Client: I have an antibody Fv designed against a colicin D immunity protein domain-containing protein from a Gammaproteobacteria bacterium.

Target: MITINLRESLIDLLRIIASVDEQLNYEKRVPIENVLDELICGWFDDLYNPNTTLFETAFNSQERRELDRFNYFFEKYVESIPDSPKLIDLQTSDEWKKIQSLANDTINKCGWDE

Starting design: VH: DVQLQESGPSLVKPSQTLSLTCSVTGDSITSSSWSWIRKFPGNRLEYMGYVSYVAYTYYNPSLKSRISITRDTSKNQYYLDLNSVTTEDTATYYCANNRMGYWGQGTLVTVSA VL: DIVLTQSPATLSVTPGNSVSLSCRASQSASFLFHWYQQKSHESPRLLIKFRSKLASGIPSRFSGSGSGTDFTLSINSVETEDFGMYFCQQRKSQSRTFGGGTKLEIK

A model of the two together, with the target as the first chain:
């Protein structure tokens, strides 16, 4: 049995959010209805649970502050994006470009750009 | 096609543990998060909890001391255990994926002496 | 937890007419706000996700709107197959609650 690591899974999701190419690859490899909807649910429903012991074990205090900052702006900007856009249209959205940039900034500040 | 099917007893005595199984076909349970929901007489729905694809669990605070949700990836099944049941736990129990676009058929569990 | 109050509890309608179902949140809900239908002897079915997006296979006569604390499900030209229960749901910070439901019945 392979146990999925919270730290690895959340960082991988953040890398998909940050990268046009990773979003295109994600669309190809999973049977999903809409990329944005799946990234929203993966973050808000599945992985970003900051007030749990598991999360506090997976990330140090600096990393948790950066993730909290990203989460705040992700929610703020994603509310302005049209419902269930095609991926190509999403990738031209000013709000999505801001989210991608914030995800990259978070990755760099936390040293996850490996 | 993702399909979910609940199984378990239809009758449980008060103070016992209610144990249900959800069998998932058409997708791996490691690719998603999975929920339990129940519907009481009178049509009230209650979200009970979920197990995430990273095996993190969330439980409704009203059930927290009594509920456990687990999974077995080799059987592609996940489970509900509800301890110390009373007649107030009589409900139709549903499994569903966490996005709740796929639901099982539901299983009525009656708690009575 | 955010309490969702649906009104009316029961709504009687003649097929062909349009209706609106209300869901009010006790505090501001996020865009992770959904609507479900449950017909007699069936499992719940996702109708509307993210406040206004039709779920796969849902007829365009259904629509959702609202934000903050006030949400509405609209059914344009109700059909006989639409009678049943309707539930709203919110998801904010792991809090996941349903409204009490609205029963849509034939007038």
């Amino acid at each position: 049995m392979i146990t999925i690591n919270l730290r690895e899974s959340l960082i991988d999701l953040l890398r998909i959010i940050a990268s046009v190419d990773e979003q295109l690859n994600y669309e190809k490899r999973v049977p999903i209805e809409n990329v944005l909807d799946e990234l929203i649910c993966g973050w808000f429903d599945d992985l970003y649970n900051p007030n749990t012991t598991l999360f506090e074990t997976a990330f140090n205090s600096q990393e948790r502050r950066e993730l909290d900052r990203f989460n705040y702006f992700f929610e703020k900007y994603v509310e302005s994006i049209p419902d269930s856009p095609k991926l190509i249209d999403l990738q031209t959205s000013d709000e999505w470009k801001k989210i991608q940039s914030l995800a990259n900034d978070t990755i760099n500040k936390c040293g996850w750009d490996e | 096609d993702v399909q979910l099917q609940e199984s378990g007893p239809s009758l449980v005595k008060p103070s016992q543990t209610l144990s249900l199984t959800c069998s998932v076909t058409g997708d791996s349970i490691t690719s998603s998060s999975w929920s339990w929901i129940r519907k009481f007489p009178g049509n009230r729905l209650e979200y009970m909890g979920y197990v995430s694809y990273v095996a993190y669990t969330y439980y409704n605070p009203s059930l927290k001391s009594r509920i456990s949700i687990t999974r077995d990836t080799s059987k592609n099944q996940y489970y509900l255990d509800l301890n110390s049941v009373t007649t107030e736990d009589t409900a139709t129990y549903y499994c569903a994926n966490n996005r709740m676009g796929y639901w099982g058929q539901g299983t009525l569990v009656t708690v009575s002496a | 937890d955010i309490v969702l109050t649906q009104s009316p509890a029961t709504l009687s309608v003649t097929p062909g007419n349009s209706v609106s179902l209300s869901c009010r949140a006790s505090q501001s809900a996020s865009f992770l706000f959904h609507w479900y239908q449950q017909k007699s002897h069936e499992s719940p079915r996702l109708l509307i996700k993210f406040r206004s997006k039709l779920a796969s296979g849902i007829p365009s006569r259904f629509s959702g709107s609202g934000s903050g604390t006030d949400f509405t499900l609209s059914i344009n030209s109700v059909e006989t197959e639409d009678f049943g229960m309707y539930f709203c749901q919110q998801r904010k910070s792991q809090s996941r609650t349903f409204g009490g439901g609205t029963k849509l019945e034939i007038k």

How does it sit?

Consultant: All structures and binding effects here are computed rather than measured. Numbering runs sequentially along each chain. The Fv covers an acidic, largely helical face. Light-chain Phe31, Leu32 and Phe50 rest on a hydrophobic patch around target Ile40 and Phe44. Nearby, light-chain Lys49 pairs with target Asp37, light-chain Arg91 and Arg96 with Asp45, and heavy-chain Arg99 with Glu38 and Asp46.

Client: Light-chain Gln94, in CDR-L3, grazes target Asn49 and Thr52. Might changing it to Gly weaken binding?

Consultant: Not weaker, just about equivalent in the prediction. Gly makes no lasting contact, and Gln probably contributed little. The starting design remains the current lead.

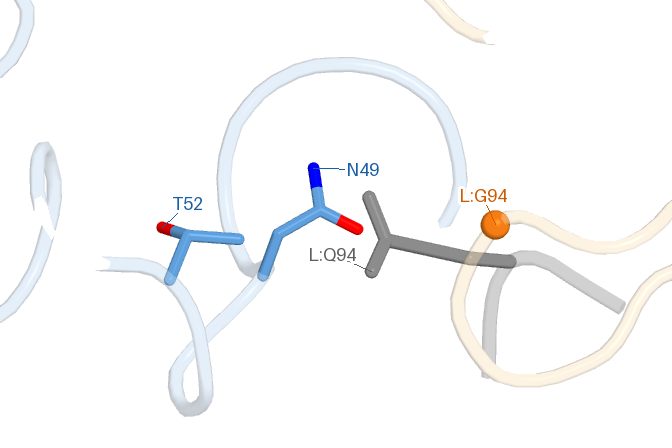
Light-chain Gln94 to Gly near target Asn49 and Thr52, with the old side chain gray, the new orange and target residues blue. Throughout, dashed lines are the polar contacts of just the one model drawn; some don't hold up in repeat predictions, and the text doesn't count them.

Client: Light-chain Lys53, in CDR-L2, lies against target Asp83. Predict how changing it to Asn affects complex formation.

Consultant: It is predicted to be essentially unaffected, so Lys stays. Asn still touches target Asp83 and adds a hydrogen bond to Ser84, suggesting that a neutral polar group can serve here.

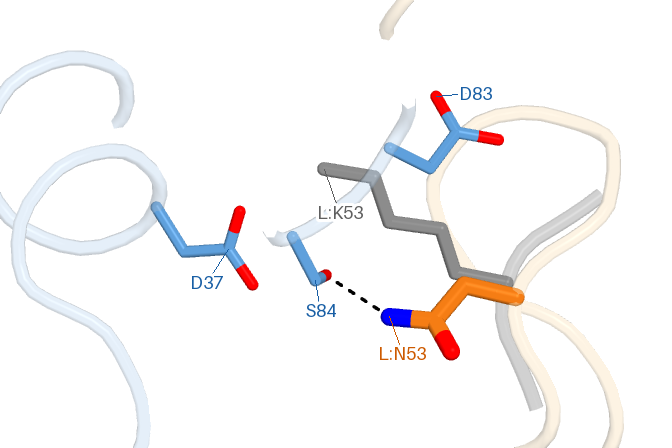
Light-chain Lys53 to Asn, with target Asp37, Asp83 and Ser84.

Client: Light-chain Phe50 covers target Ile40 and Cys41. Would you anticipate weaker binding with Lys there?

Consultant: Yes, much weaker binding is expected, and no reliable pose emerges. However acidic the surroundings, this spot is nonpolar and probably suits a ring better than a charge.

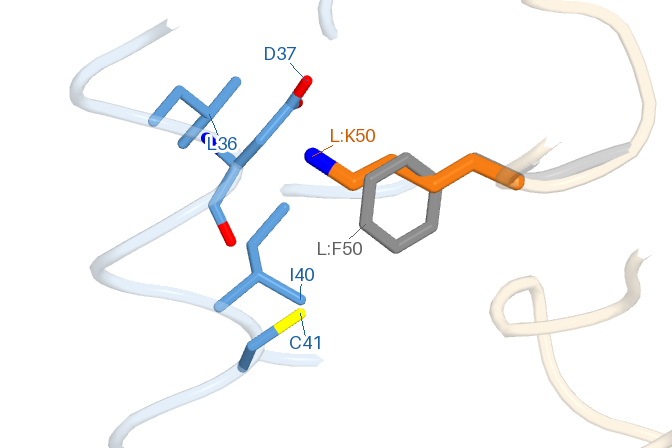
Light-chain Phe50 to Lys, overlaid on the earlier design's pose, with target Leu36, Asp37, Ile40 and Cys41.

Client: Heavy-chain Asn98, in CDR-H3, hydrogen-bonds to target Asp46. Does changing it to Lys leave affinity intact?

Consultant: No, predicted affinity drops steeply, and the mutant's placement is uncertain. Lys may be too long for the space, despite its complementary charge.

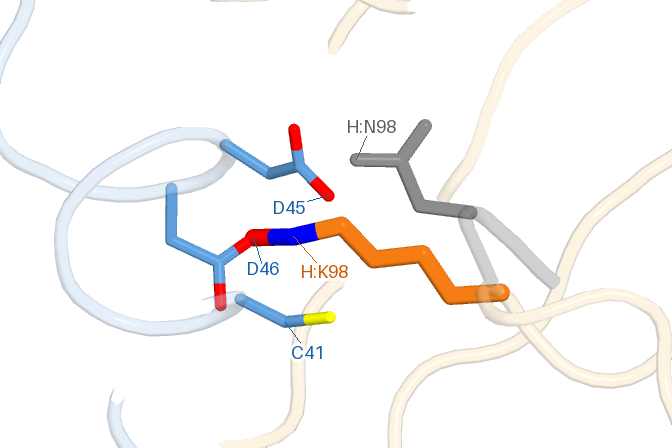
Heavy-chain Asn98 to Lys, with target Cys41, Asp45 and Asp46.

Client: Heavy-chain Ser33, in CDR-H1, also hydrogen-bonds to target Asp46. Does Lys there improve binding?

Consultant: No, it makes predicted binding far worse. Lys does form a salt bridge with target Asp46, but heavy-chain Arg99 loses its own, and light-chain Arg96 loses its hydrogen bond to the target Asp45 backbone. The larger side chain seems to disrupt existing partners.

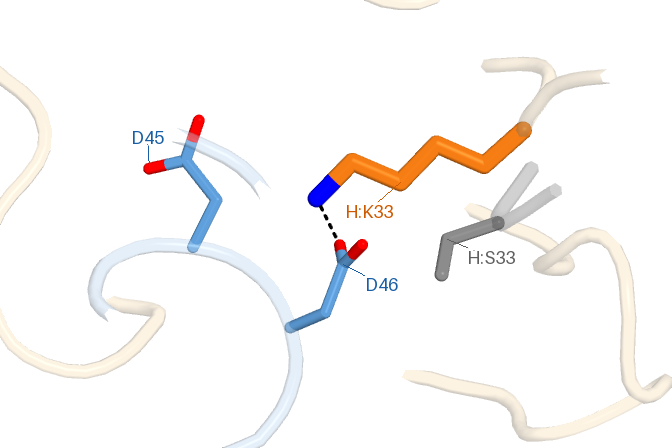
Heavy-chain Ser33 to Lys, with target Asp45 and Asp46.

Client: Light-chain Phe31 nestles among target Ile40, Phe44, Glu75, Val78 and Glu79, while light-chain Arg91 and Arg96 hold target Asp45. If the current lead acquires Phe31 to His, Arg91 to Tyr and Arg96 to Asn, which way does binding move?

Consultant: Downward, by the prediction. The pose shifts: His31 hydrogen-bonds to target Asp37 and Ser84, Tyr91 lies against target Phe44 and Asp45, and Asn96 loses steady contact. The salt bridges to target Asp45 and Asp37 disappear, a plausible cost, though no single change can be blamed.

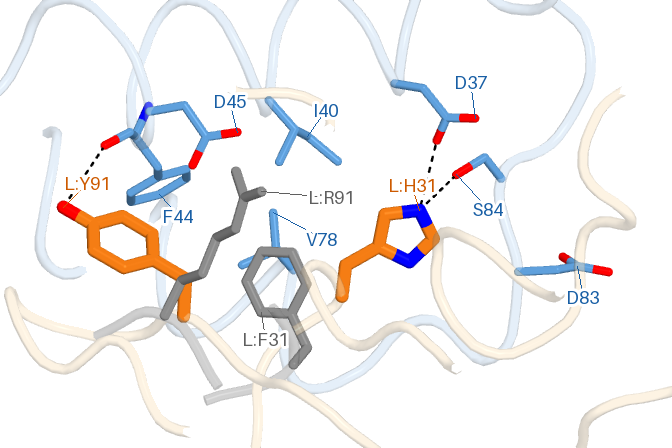
Light-chain Phe31 to His and Arg91 to Tyr, with target residues including Asp37, Ile40, Phe44 and Asp45.

Client: Returning to heavy-chain Ser33 and its bond to target Asp46, I wonder whether Asn makes a weaker binder.

Consultant: Yes, a weaker one is predicted. Asn keeps the hydrogen bond, but heavy-chain Tyr53 comes away from target Asp46. Together with the Lys result, this suggests little room beyond Ser.

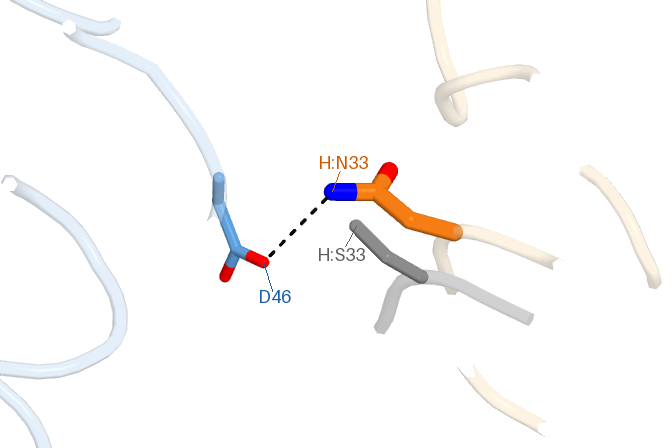
Heavy-chain Ser33 to Asn, with target Asp46.

Client: Predict complex formation when light-chain Phe31, seated against target Ile40, Phe44 and Val78, becomes Glu.

Consultant: It is predicted to be strongly disfavoured, with no dependable pose. Glu likely forfeits hydrophobic packing while bringing negative charge close to target Glu75 and Glu79.

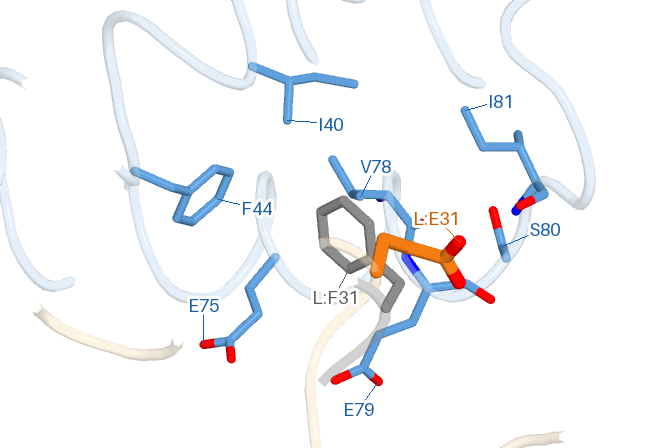
Light-chain Phe31 to Glu, with target residues including Ile40, Phe44, Glu75, Val78 and Glu79.

Client: Heavy-chain Tyr56 rests on target Thr52 and Leu54, light-chain Phe31 on the hydrophobic patch, and light-chain Lys49 pairs with target Asp37. Would you anticipate weaker binding from Tyr56 to Arg, Phe31 to Leu and Lys49 to Asn together?

Consultant: Yes, the expected loss is large, and the mutant finds no convincing placement. It gives up aromatic packing and a charge pair at once, so their separate costs are unknown.

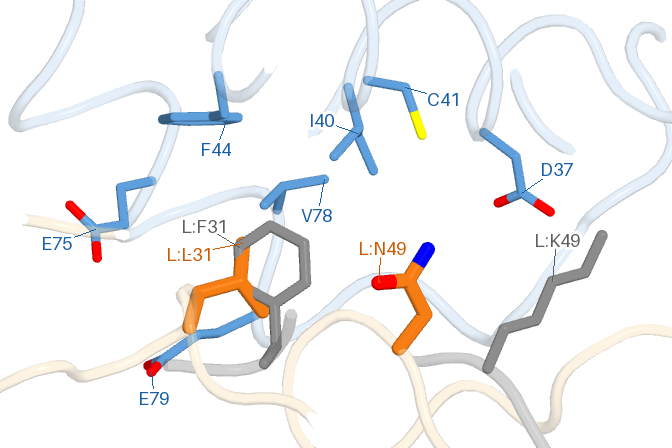
Light-chain Phe31 to Leu and Lys49 to Asn, with target residues including Asp37, Ile40 and Phe44.

Client: Light-chain Ser52 just brushes target Asp83. Does changing it to Thr leave affinity intact?

Consultant: Predicted affinity actually increases, and this mutant becomes the current lead. Thr makes no steady target contact in this model, so the contacts don't explain the gain.

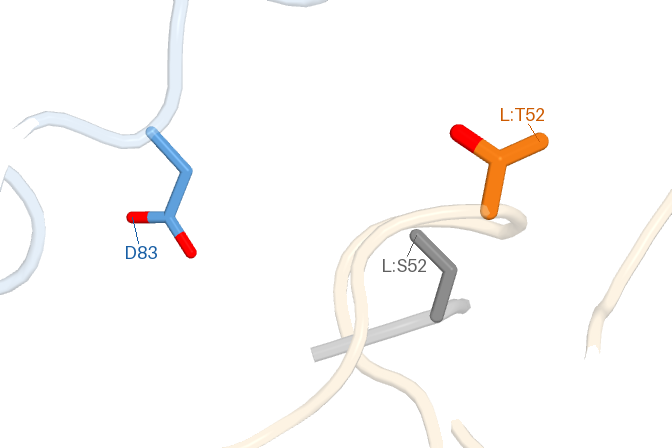
Light-chain Ser52 to Thr, with target Asp83.

Client: In this lead, light-chain Lys53 hydrogen-bonds to the backbone of target Ile81. Does Leu there improve binding?

Consultant: No, modelled binding is far worse, and the pose is unresolved. Leu cannot donate that bond. Since Asn was tolerated earlier, polarity may matter more here than charge.

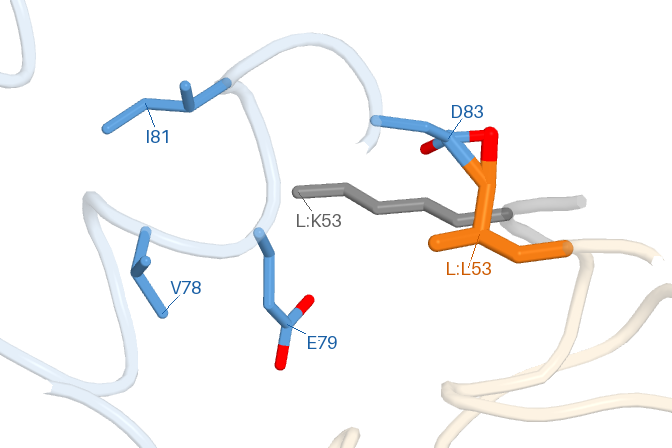
Light-chain Lys53 to Leu, with target Val78, Glu79, Ile81 and Asp83.

Client: Heavy-chain Tyr53, in CDR-H2, leans on target Asp46 and Leu47. If it becomes Ser, which way does binding move?

Consultant: Upward, the prediction says, and Ser joins the current lead. It shows no steady contact in this model. Heavy-chain Val54 shifts from target Ile4 to Asn5, and heavy-chain Ser33 loses its bond to target Asp46. Removing the ring may let the loop settle, but the contacts give no clear reason.

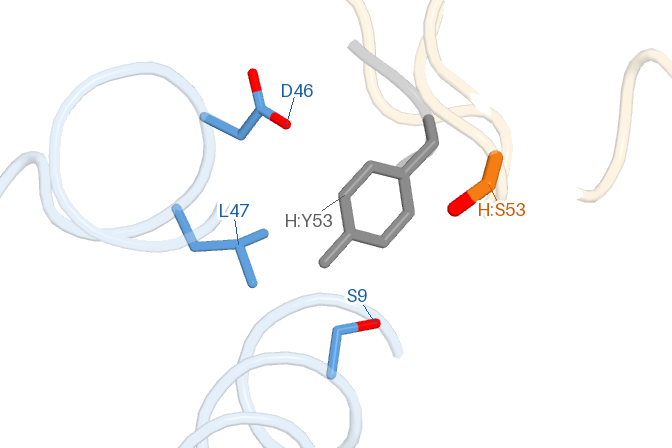
Heavy-chain Tyr53 to Ser, with target Ser9, Asp46 and Leu47.

Client: Heavy-chain Ala55 has no steady contact, light-chain Arg51 pairs with target Glu79, and light-chain Lys53 touches target Asp83. Might Ala55 to Gly, Arg51 to Gly and Lys53 to Arg together weaken the binder?

Consultant: Not weaker; it is predicted to be stronger, and all three carry forward. Arg53 forms a salt bridge with target Asp37, hydrogen-bonds to the Val78 backbone and still touches Asp83. Gly51 gives up the salt bridge, and Gly55 grazes target Ile2. Light-chain Ser30 and Lys92 now engage target Glu75, and light-chain Ser67 reaches Glu79. Arginine's reach and multiple donors plausibly help, but the credit belongs to the set.

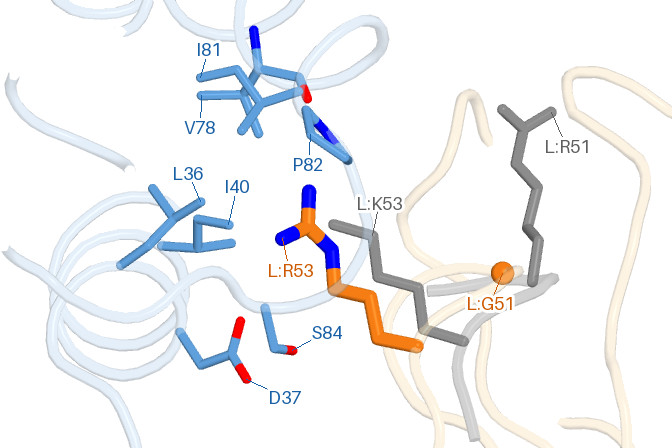
Light-chain Lys53 to Arg and Arg51 to Gly, with target residues including Asp37, Val78 and Ile81.

Client: Light-chain Phe31 still sits against target Ile40, Phe44, Glu75, Val78 and Glu79. Predict complex formation with Thr there.

Consultant: It is predicted to be heavily disfavoured. Thr keeps only target Val78 and Glu79, apparently too short to reach Ile40 and Phe44. A new hydrogen bond from light-chain Ser30 to target Glu79 does not compensate.

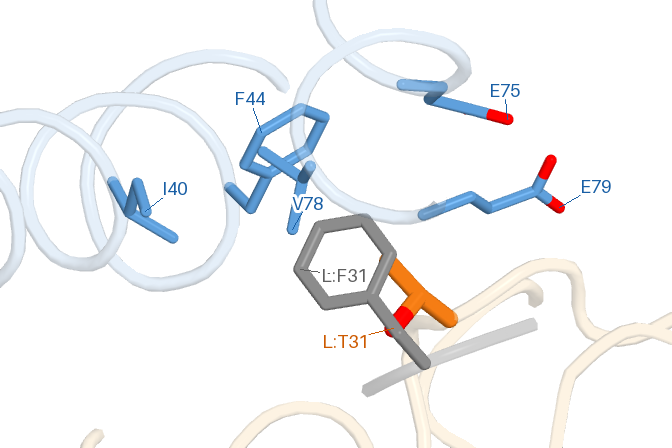
Light-chain Phe31 to Thr, with target Ile40, Phe44, Glu75, Val78 and Glu79.

Client: Heavy-chain Ser52 makes only glancing contact with target Asp46. Would you anticipate weaker binding with Gln?

Consultant: Yes, weaker binding is expected. Gln bonds to the target Asp46 backbone, and heavy-chain Asn98 regains a bond to that residue. But heavy-chain Ser53, which in the current lead holds target Asp46 through both backbone and side chain, lets go. That seems a poor trade.

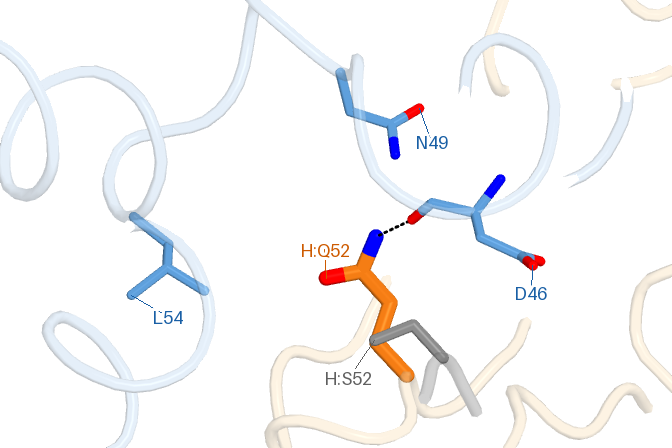
Heavy-chain Ser52 to Gln, with target Asp46, Asn49 and Leu54.

Client: Does changing that heavy-chain Ser53 to Asp leave affinity intact?

Consultant: No, predicted affinity drops. The hydrogen bonds from this position to target Asp46 vanish, and heavy-chain Val54 leaves target Leu6. The two carboxylates probably repel.

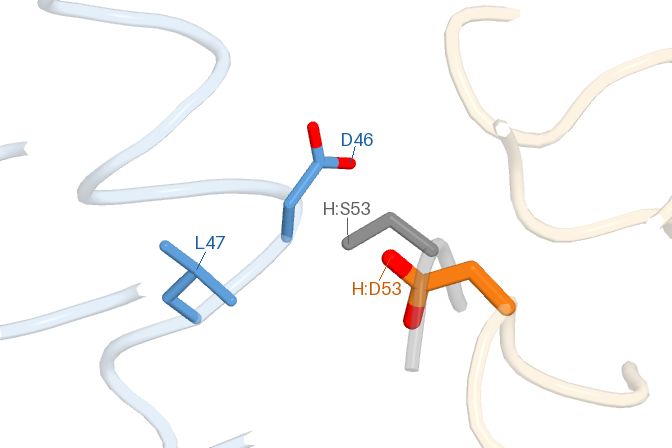
Heavy-chain Ser53 to Asp, with target Asp46 and Leu47.

Client: Heavy-chain Arg99 contacts target Glu38 and Cys41, light-chain Ser30 bonds to target Glu75, and light-chain Arg53 holds target Asp37, Val78 and Asp83. Do Arg99 to Lys, Ser30 to Ile and Arg53 to Leu together improve binding?

Consultant: No, predicted binding worsens. Lys99 keeps the salt bridge to target Glu38, but Ile30 merely rests on target Glu75 and Leu53 on target Asp83. Lost polar bonds are the likely cause, consistent with the earlier Leu53 mutant, though these changes aren't separated.

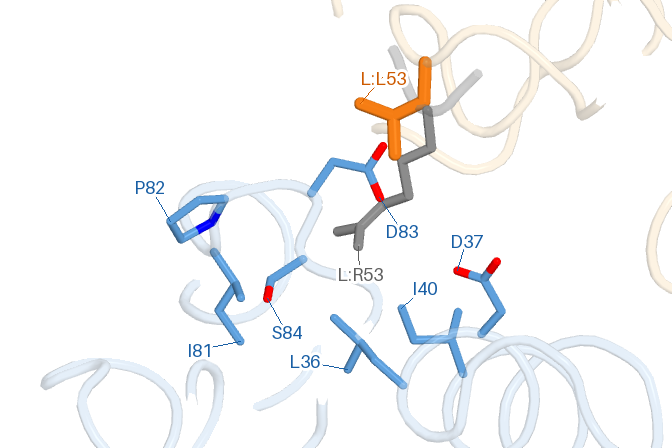
Light-chain Arg53 to Leu, with target residues including Asp37, Ile81 and Asp83.

Client: Which design is best overall?

Consultant: The one carrying heavy-chain Tyr53 to Ser and Ala55 to Gly, with light-chain Arg51 to Gly, Ser52 to Thr and Lys53 to Arg. It is predicted to bind far better than the start, with a confidently modelled interface in which light-chain Thr52 now hydrogen-bonds to target Asp83.

Final design: VH: DVQLQESGPSLVKPSQTLSLTCSVTGDSITSSSWSWIRKFPGNRLEYMGYVSSVGYTYYNPSLKSRISITRDTSKNQYYLDLNSVTTEDTATYYCANNRMGYWGQGTLVTVSA VL: DIVLTQSPATLSVTPGNSVSLSCRASQSASFLFHWYQQKSHESPRLLIKFGTRLASGIPSRFSGSGSGTDFTLSINSVETEDFGMYFCQQRKSQSRTFGGGTKLEIK

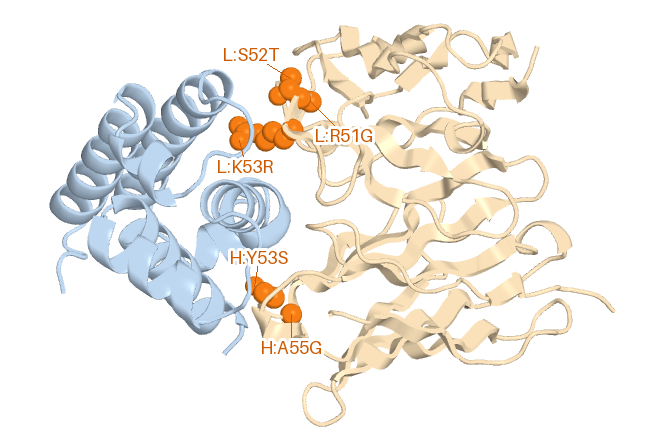
The final complex, with the target pale blue, the binder pale orange and side chains that differ from the start as orange spheres.

Client: So what does this target want from a binder?

Consultant: The predictions favour an aromatic core ringed by well-placed polar groups. Keep Phe at light-chain 31 and 50 over target Ile40, Cys41, Phe44 and Val78. At light-chain 53 they favour a hydrogen-bond donor, Arg in the best design. That design also keeps light-chain Lys49, Arg91 and Lys92 and heavy-chain Arg99 paired with target Asp37, Asp45, Glu75 and Glu38, respectively, and heavy-chain Tyr56 on target Leu54.

Around target Asp46, they favour small, neutral side chains: Ser at heavy-chain 33, 52 and 53, and Asn at 98. Avoid bulk or added charge there, even positive charge. Also avoid charged or small residues in the aromatic core, and Leu at light-chain 53.